User: The target is a YCII-related domain-containing protein from Actinoplanes.

Target sequence: MKYLILARGPWDAHLATEMIDAGVHVAAEGLTGPDLAHGTLATPLVTGFYLIDCPTRSEALAWASRTPDTELRPVEDPGGHEF

Starting antibody Fv: VH: EVKLEESGGGLVQPGGSMKLSCVASGFTSSNYLVNWVRQSPEKGLEWVAEIEISLYSSVTYYAESVKGRFTISSDKSKRSVYLQMNNLRAEDTGIYFCSLELAYFTYWGQGTLVTVSS VL: QAVVTQESALTTSPGETVTLTCRSSTGAVTTANFPNWVQEKPDHLFTGLIGGTSNRAPGVPARFSGSLIGDKAALTITGAQTDDEAIYFCALEYGDIAVFGGGTKLTVL

Co-folded model of the target and the binder:
Amino acid sequence: MKYLILARGPWDAHLATEMIDAGVHVAAEGLTGPDLAHGTLATPLVTGFYLIDCPTRSEALAWASRTPDTELRPVEDPGGHEF
Amino acid sequence: EVKLEESGGGLVQPGGSMKLSCVASGFTSSNYLVNWVRQSPEKGLEWVAEIEISLYSSVTYYAESVKGRFTISSDKSKRSVYLQMNNLRAEDTGIYFCSLELAYFTYWGQGTLVTVSS
Amino acid sequence: QAVVTQESALTTSPGETVTLTCRSSTGAVTTANFPNWVQEKPDHLFTGLIGGTSNRAPGVPARFSGSLIGDKAALTITGAQTDDEAIYFCALEYGDIAVFGGGTKLTVL
Repeated sequence: MKYLILARGPWDAHLATEMIDAGVHVAAEGLTGPDLAHGTLATPLVTGFYLIDCPTRSEALAWASRTPDTELRPVEDPGGHEF
Repeated sequence: EVKLEESGGGLVQPGGSMKLSCVASGFTSSNYLVNWVRQSPEKGLEWVAEIEISLYSSVTYYAESVKGRFTISSDKSKRSVYLQMNNLRAEDTGIYFCSLELAYFTYWGQGTLVTVSS
Repeated sequence: QAVVTQESALTTSPGETVTLTCRSSTGAVTTANFPNWVQEKPDHLFTGLIGGTSNRAPGVPARFSGSLIGDKAALTITGAQTDDEAIYFCALEYGDIAVFGGGTKLTVL
């Protein structure tokens, strides 16, 4: 099952390394502020993301809880995509 | 302190409907799971449904025995989760608990009794 | 559907070490099943003890530990107390569903 974790606080690159070591990492990147905004943006702004593949929602929730200010989203169409 | 309280149980006839409520407090996480679990003498503990709650969305999951009859929903502004139960059967009789999951840890309410009987 | 099996009853004495087990009908229990342990005391008082195999909840005494032993999840109580007399349930996750075991009634005499 794939899950997207949106960071809305300081980007934690060390967490991505832990995900790699645990074998759940699909992609992770820190993001800069938007170059352009169209419409009202959700706040706090997204500072980065982690895309993980793990067996259960409980495990995904545990990963999302390792750093503050995250938003956990299940991926509706789980496939092998490389970021 | 995390607290959960279920309500809405009672006596209902087969084929009837009932809505359970769960109010959760004492936590600040924006990502959490809420489960309904029922207990009966015949089947022990049985997982019924789950709602995965995040900042901007929610996703629902159901045990095969209740799919199409039960609907789990939430009202995040009230810190409340609901279980709408339709087309009730005698085998749905039991004590219904809500359970909050924060990371690895689960917190449980005191339960509400549902009796499905003629 | 998967069946989760626990000992129906175990008896121990104060100060003893006792291990409760949790078996899956589908094969070996692994961390991918996210084993959970929950204690039930009278009157239907449930307390989450262990989540994700070995993670002890805040406020749960250190004598409770979770592990994998062979093909099973295990809850070990090191130095059992009379207050530990309860029913203990395990739950295993399989994709998007969860399955509870039948529970183990622990008697402490």

All structures and binding outcomes here are predictions from modelled interfaces, not measurements.

The first step is VH E101K, numbering sequentially along each chain. This CDR-H3 glutamate hydrogen-bonds to target S58. What does lysine do?

Expert: Predicted binding is essentially unchanged. Lysine keeps the hydrogen bond and packs against target S58 and L61, so the sign of the charge seems to matter little here. The starting design remains the baseline.

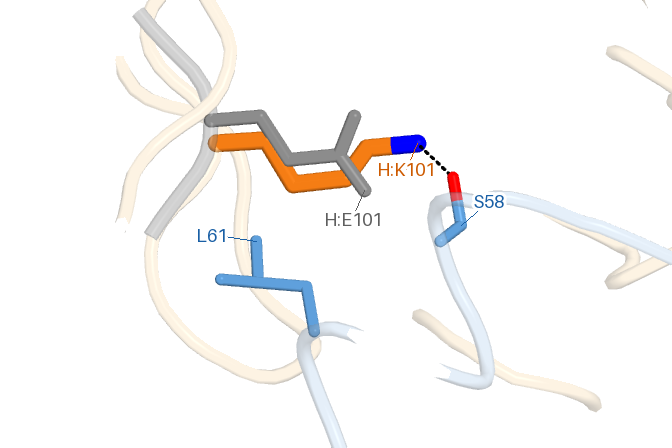
VH E101K beside target S58 and L61, with the old side chain gray, the new one orange and target residues blue. Throughout, dashed lines are the polar contacts of just the one model drawn; the discussion ignores those that don't recur across predictions.

User: What about VH S54L + VL F34Y + VL D96Y? VH S54 hydrogen-bonds to the target L72 backbone, VL F34 rests against target S58 and E59, and the VL D96 backbone bonds to target R57.

Expert: Computed binding goes down. The variant has no reliable placement, and the three substitutions' effects cannot be separated.

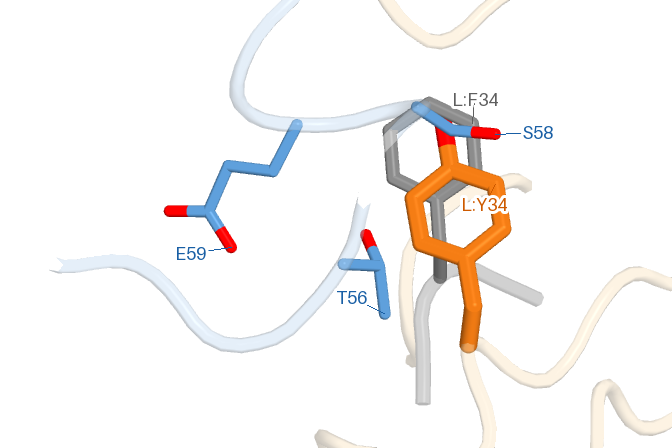
VL F34Y with target T56, S58 and E59.

User: And VL F34Q alone, replacing that CDR-L1 ring against target S58 and E59?

Expert: The modelled interaction gets weaker. The pose is uncertain, but a flexible amide probably cannot replace the ring's flat packing surface.

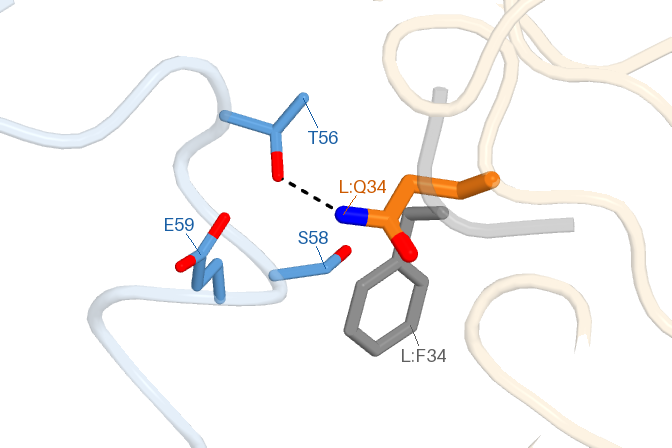
VL F34Q near target T56, S58 and E59.

User: VH S57, in CDR-H2, touches and hydrogen-bonds to target R73. How does VH S57E fare?

Expert: It is predicted to be damaging. Glutamate beside arginine might suggest a salt bridge, but no dependable pose emerges to show one or to explain the loss.

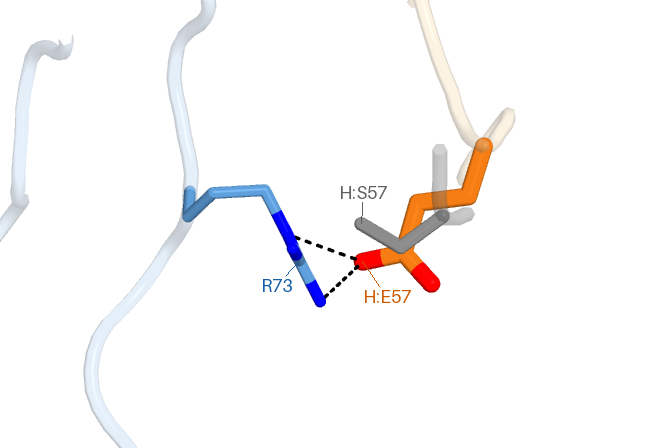
VH S57E beside target R73.

User: Does VL F34M change the picture at target S58 and E59?

Expert: It comes out behind in the prediction, with unresolved contacts. Methionine is hydrophobic, so phenylalanine's shape and rigidity likely matter as well.

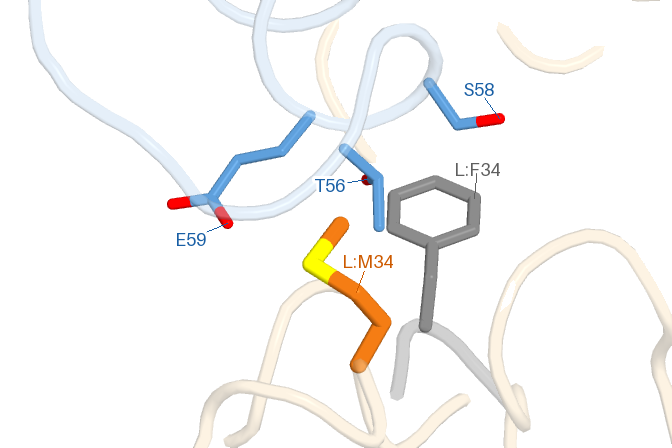
VL F34M with target T56, S58 and E59.

User: Next is VH S57Q + VH A103W + VL A32Y. VH S57 bonds to target R73, VH A103 grazes target S58, L61, A62 and S65, and VL A32 sits against target P55.

Expert: Predicted binding is reduced. All three side chains grow, so crowding is plausible, though the docking is too uncertain to locate it.

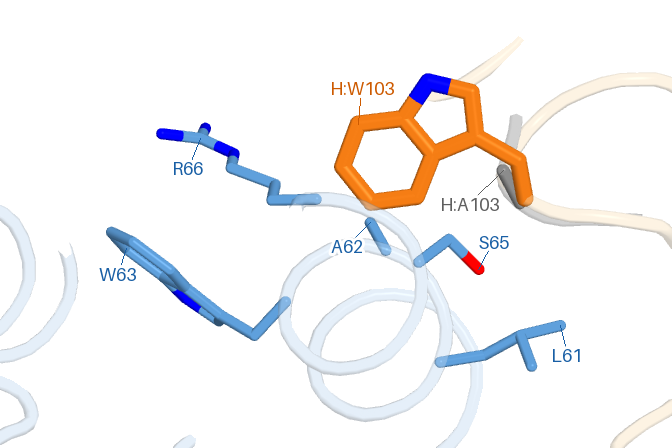
VH A103W, overlaid on the baseline pose, with target L61, A62, W63, S65 and R66.

User: What about VH S54Q + VH L102N + VH Y104F? They contact the target L72 backbone, L61 (only faintly) and A62, respectively.

Expert: The modelled interaction weakens. Without a trustworthy pose or separate substitutions, the cause stays open.

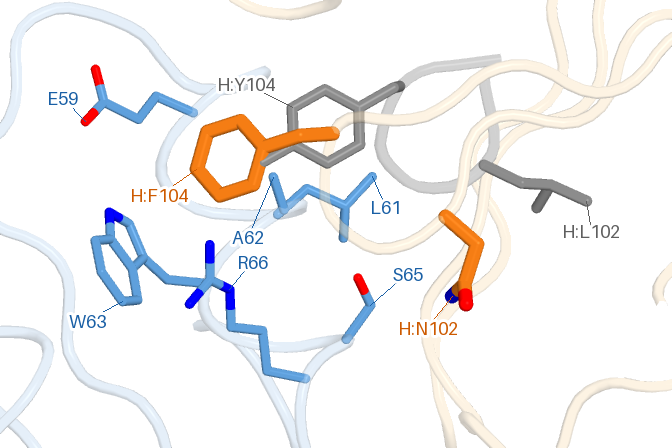
VH Y104F and VH L102N with target E59, L61, A62, W63, S65 and R66.

User: VL A32V alters the alanine lying against target P55. What happens?

Expert: Computed binding drops, and the complex has no settled arrangement. This spot may be too snug for a branched side chain.

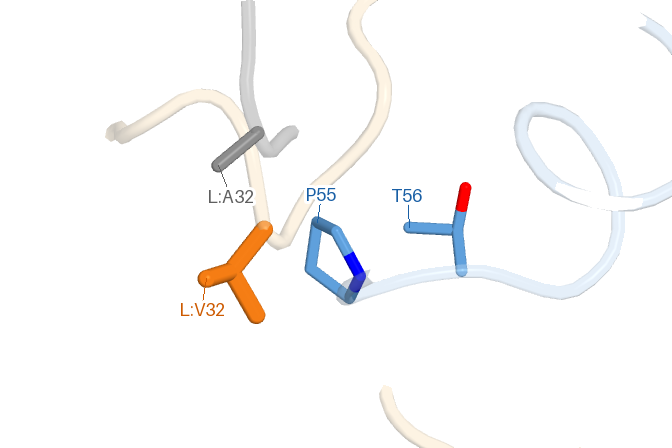
VL A32V near target P55 and T56.

User: And VH S54E, at the serine bonded to the target L72 backbone?

Expert: It is predicted to be damaging. Its contacts are uncertain, but glutamate may be too long for that bond and would bring negative charge near target E71.

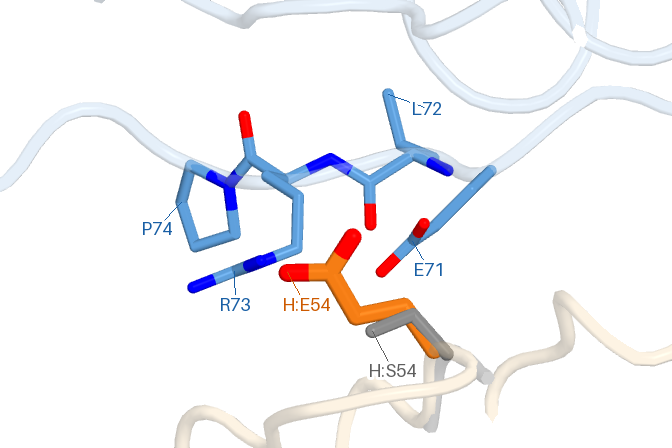
VH S54E, overlaid on the baseline pose, with target E71, L72, R73 and P74.

User: VH E101 bonds to target S58, and the VL D96 backbone to target R57. How does VH E101T + VL D96G do?

Expert: The pair comes out behind in the prediction, with no clear pose. Threonine may fall short of target S58, or glycine may loosen CDR-L3 and forfeit a charge near target R57.

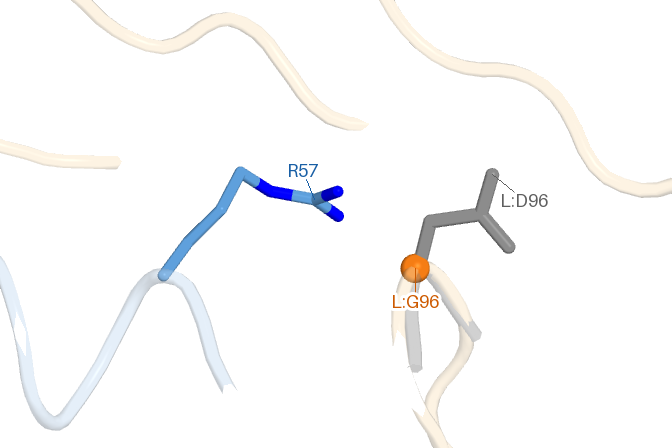
VL D96G beside target R57.

User: Now VH E52Q + VH S57N + VH Y104E. VH E52 packs against target R57 and P74, VH S57 bonds to target R73, and VH Y104 rests on target A62.

Expert: The modelled interaction gets much stronger, and this becomes the baseline. VH Q52 hydrogen-bonds to the target L72 backbone and still touches P74. VH N57 packs against target R73 without the hydrogen bond, while VH E104 only brushes target A62. A neutral residue may suit VH 52 better, since glutamate formed no salt bridge there, but the gain belongs to all three together.

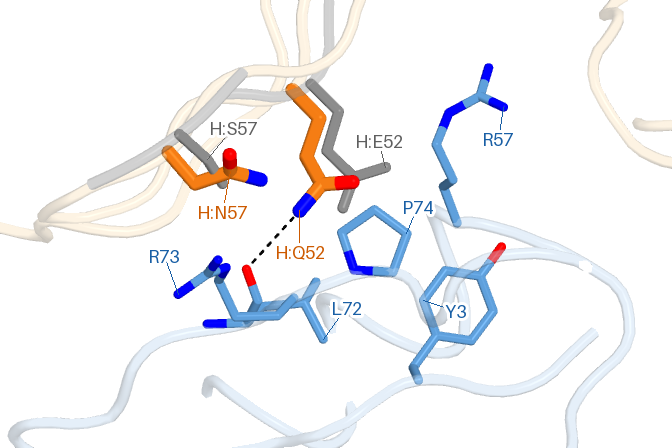
VH E52Q and VH S57N with target Y3, R57, L72, R73 and P74.

User: VL F34 now contacts target S58, E59 and A62. What does VL F34R do?

Expert: Computed binding falls sharply, and no credible pose shows arginine pairing with target E59. As with glutamine and methionine, losing the ring's fit is the likely cost.

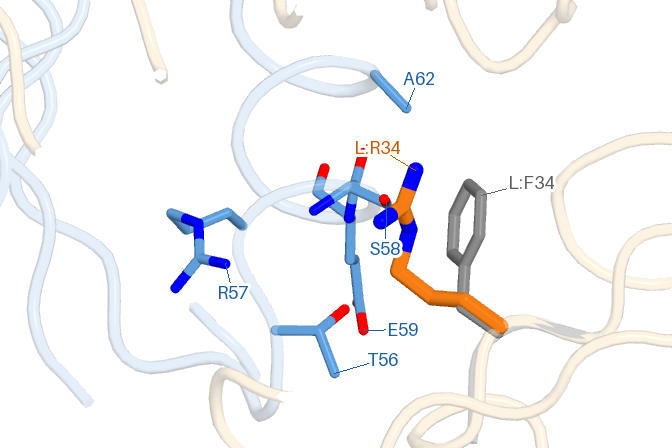
VL F34R, overlaid on the baseline pose, with target T56, R57, S58, E59 and A62.

User: And VH Q52M? The glutamine bonds to the target L72 backbone and touches P74.

Expert: Predicted binding is improved, making this the baseline. Methionine packs against target Y3, R57, L72 and P74. The backbone bond disappears, as does one from VL E93 to target T56, so filling this largely nonpolar patch apparently outweighs both.

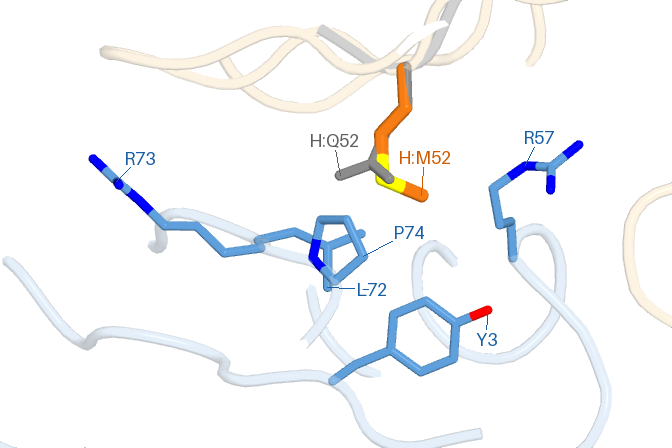
VH Q52M among target Y3, R57, L72, R73 and P74.

User: Consider VH N31M + VH E101M + VL G95L. VH N31 hydrogen-bonds to target T70 and the T70 and L72 backbones, and packs against E71 and L72. VH E101 bonds to target S58 and touches L61. VL G95 skims target M1, P55 and T56.

Expert: The modelled interaction gets much weaker. VH M31 packs against target L61, A64, E71 and L72, and VH M101 against target S58 and L61, but their hydrogen bonds are gone. VL L95 makes only glancing contact. VH S54 also loses its backbone bond, and VH L55 its contact with target E71. Stripping these polar anchors probably costs more than packing returns.

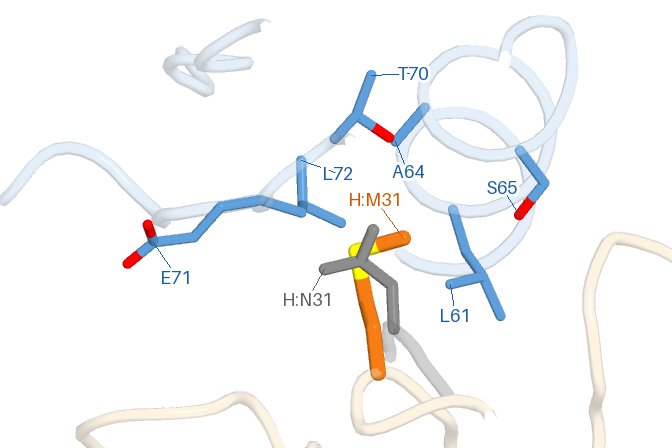
VH N31M with target L61, A64, S65, T70, E71 and L72.

User: What about VH L102W + VH A103S + VL E93N? The VH pair lightly touches the target helix around L61, while VL E93 packs against target T56 and bonds to S58.

Expert: It comes out far behind in the prediction. VL N93 keeps both contacts, and the VH pair still only grazes the helix, so the contacts don't explain the drop.

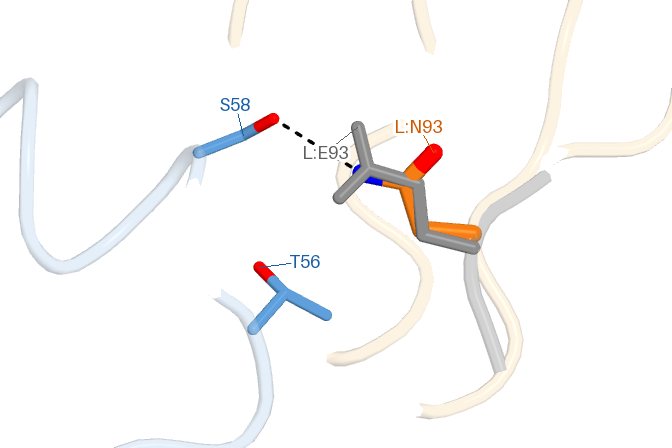
VL E93N beside target T56 and S58.

User: Next is VH N31D + VH E101K, at the residues bonded to target T70 and L72, and to target S58, respectively.

Expert: Computed binding goes up, and both join the baseline. VH D31 gives up the target T70 backbone bond but keeps its other contacts. VH K101 bonds to target S58 and touches L61, and VH S54 gains packing against target E71 and L72. Lysine alone was neutral earlier, which hints at a role for aspartate, though the background has changed.

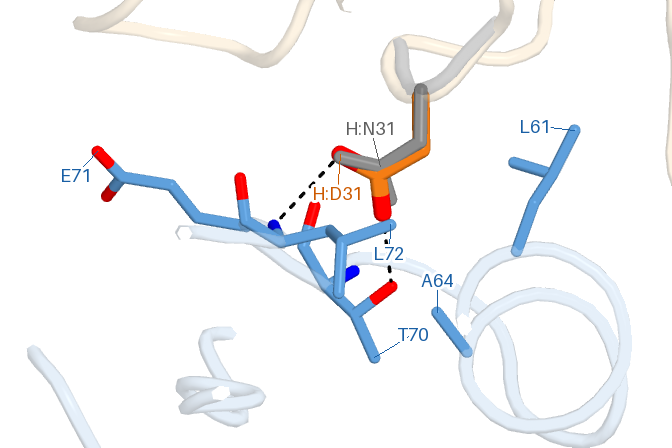
VH N31D with target L61, A64, T70, E71 and L72.

User: How does VH S30G + VH D31S + VH S54D fare? VH S30 bonds to the target T70 backbone and VH D31 to T70 itself. VH D31 and S54 both pack against target E71 and L72 and bond to the L72 backbone.

Expert: Predicted binding is reduced. VH G30 loses its bond, VH S31 holds only target L72, and VH D54 sits near the like-charged target E71. VH Y56 lets go of target R8 and T43, and VH N57 of target R73. Repulsion and lost hydrogen bonds plausibly unsettle these loops.

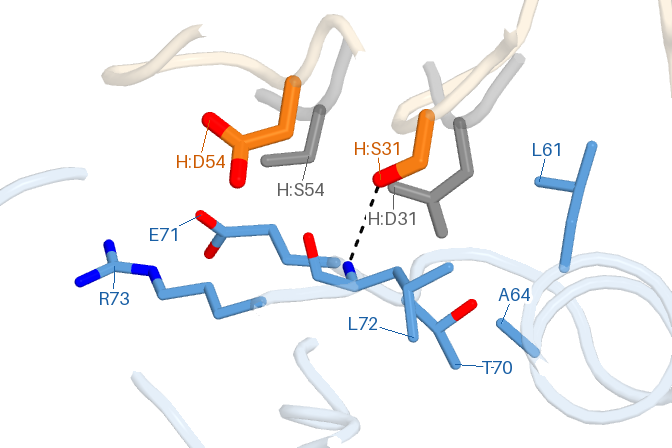
VH D31S and VH S54D with target L61, A64, T70, E71, L72 and R73.

User: And VH Y32G + VH A103I? VH Y32 hardly reaches target L61, and VH A103 brushes target S58, L61, A62 and S65.

Expert: The pair is predicted to be damaging. VH I103 packs against target S65 and VH G32 still grazes target L61, but VH D31 loses its packing on target E71 and L72. The tyrosine may have braced CDR-H1, though neither substitution is isolated.

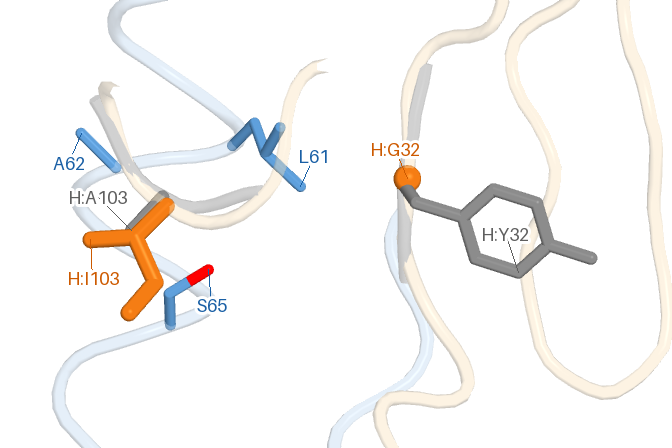
VH A103I and VH Y32G near target L61, A62 and S65.

User: Which design is best overall?

Expert: The one carrying VH N31D + E52M + S57N + E101K + Y104E, with VL unchanged. Its predicted binding is far stronger than the start's, and its interface is modelled with confidence.

Final sequence: VH: EVKLEESGGGLVQPGGSMKLSCVASGFTSSDYLVNWVRQSPEKGLEWVAEIMISLYNSVTYYAESVKGRFTISSDKSKRSVYLQMNNLRAEDTGIYFCSLKLAEFTYWGQGTLVTVSS VL: QAVVTQESALTTSPGETVTLTCRSSTGAVTTANFPNWVQEKPDHLFTGLIGGTSNRAPGVPARFSGSLIGDKAALTITGAQTDDEAIYFCALEYGDIAVFGGGTKLTVL

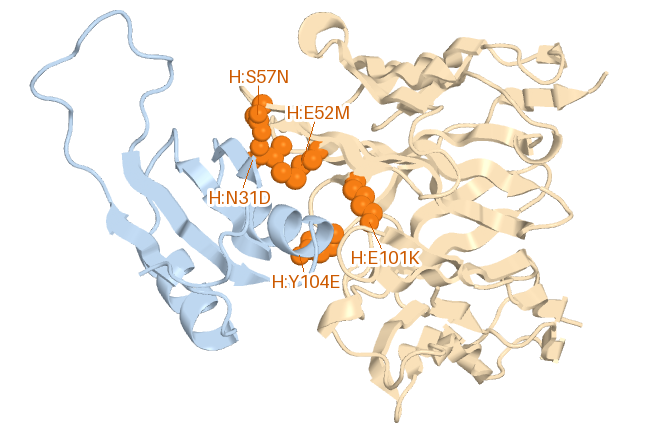
The final complex, with the target pale blue, the binder pale orange and side chains that differ from the start as orange spheres.

User: What does this target want from a binder?

Expert: Along the target's T70 to P74 strand, the predictions favor short hydrogen-bonding side chains, VH S30, D31 and S54, beside a flexible hydrophobic one, VH M52. VH L55, N57 and V59 pack along this strand, and VH Y56 extends to target R8, A42 and T43.

On the neighboring helix, target R57 takes salt bridges from VH E50 and VL D96 and packing from VH L33, M52 and Y61. The favored designs give target S58 polar partners, VH K101 and VL E93, with VL F34's ring alongside and the small VL A32 against target P55.

The predictions argue against replacing VL F34, enlarging VL A32, or putting glutamate at VH 54 or 57. More tentatively, since the evidence comes from combined substitutions, they disfavor bulk at VH 103 and trading the hydrogen bonds at VH 31 and 101 for hydrophobic contact.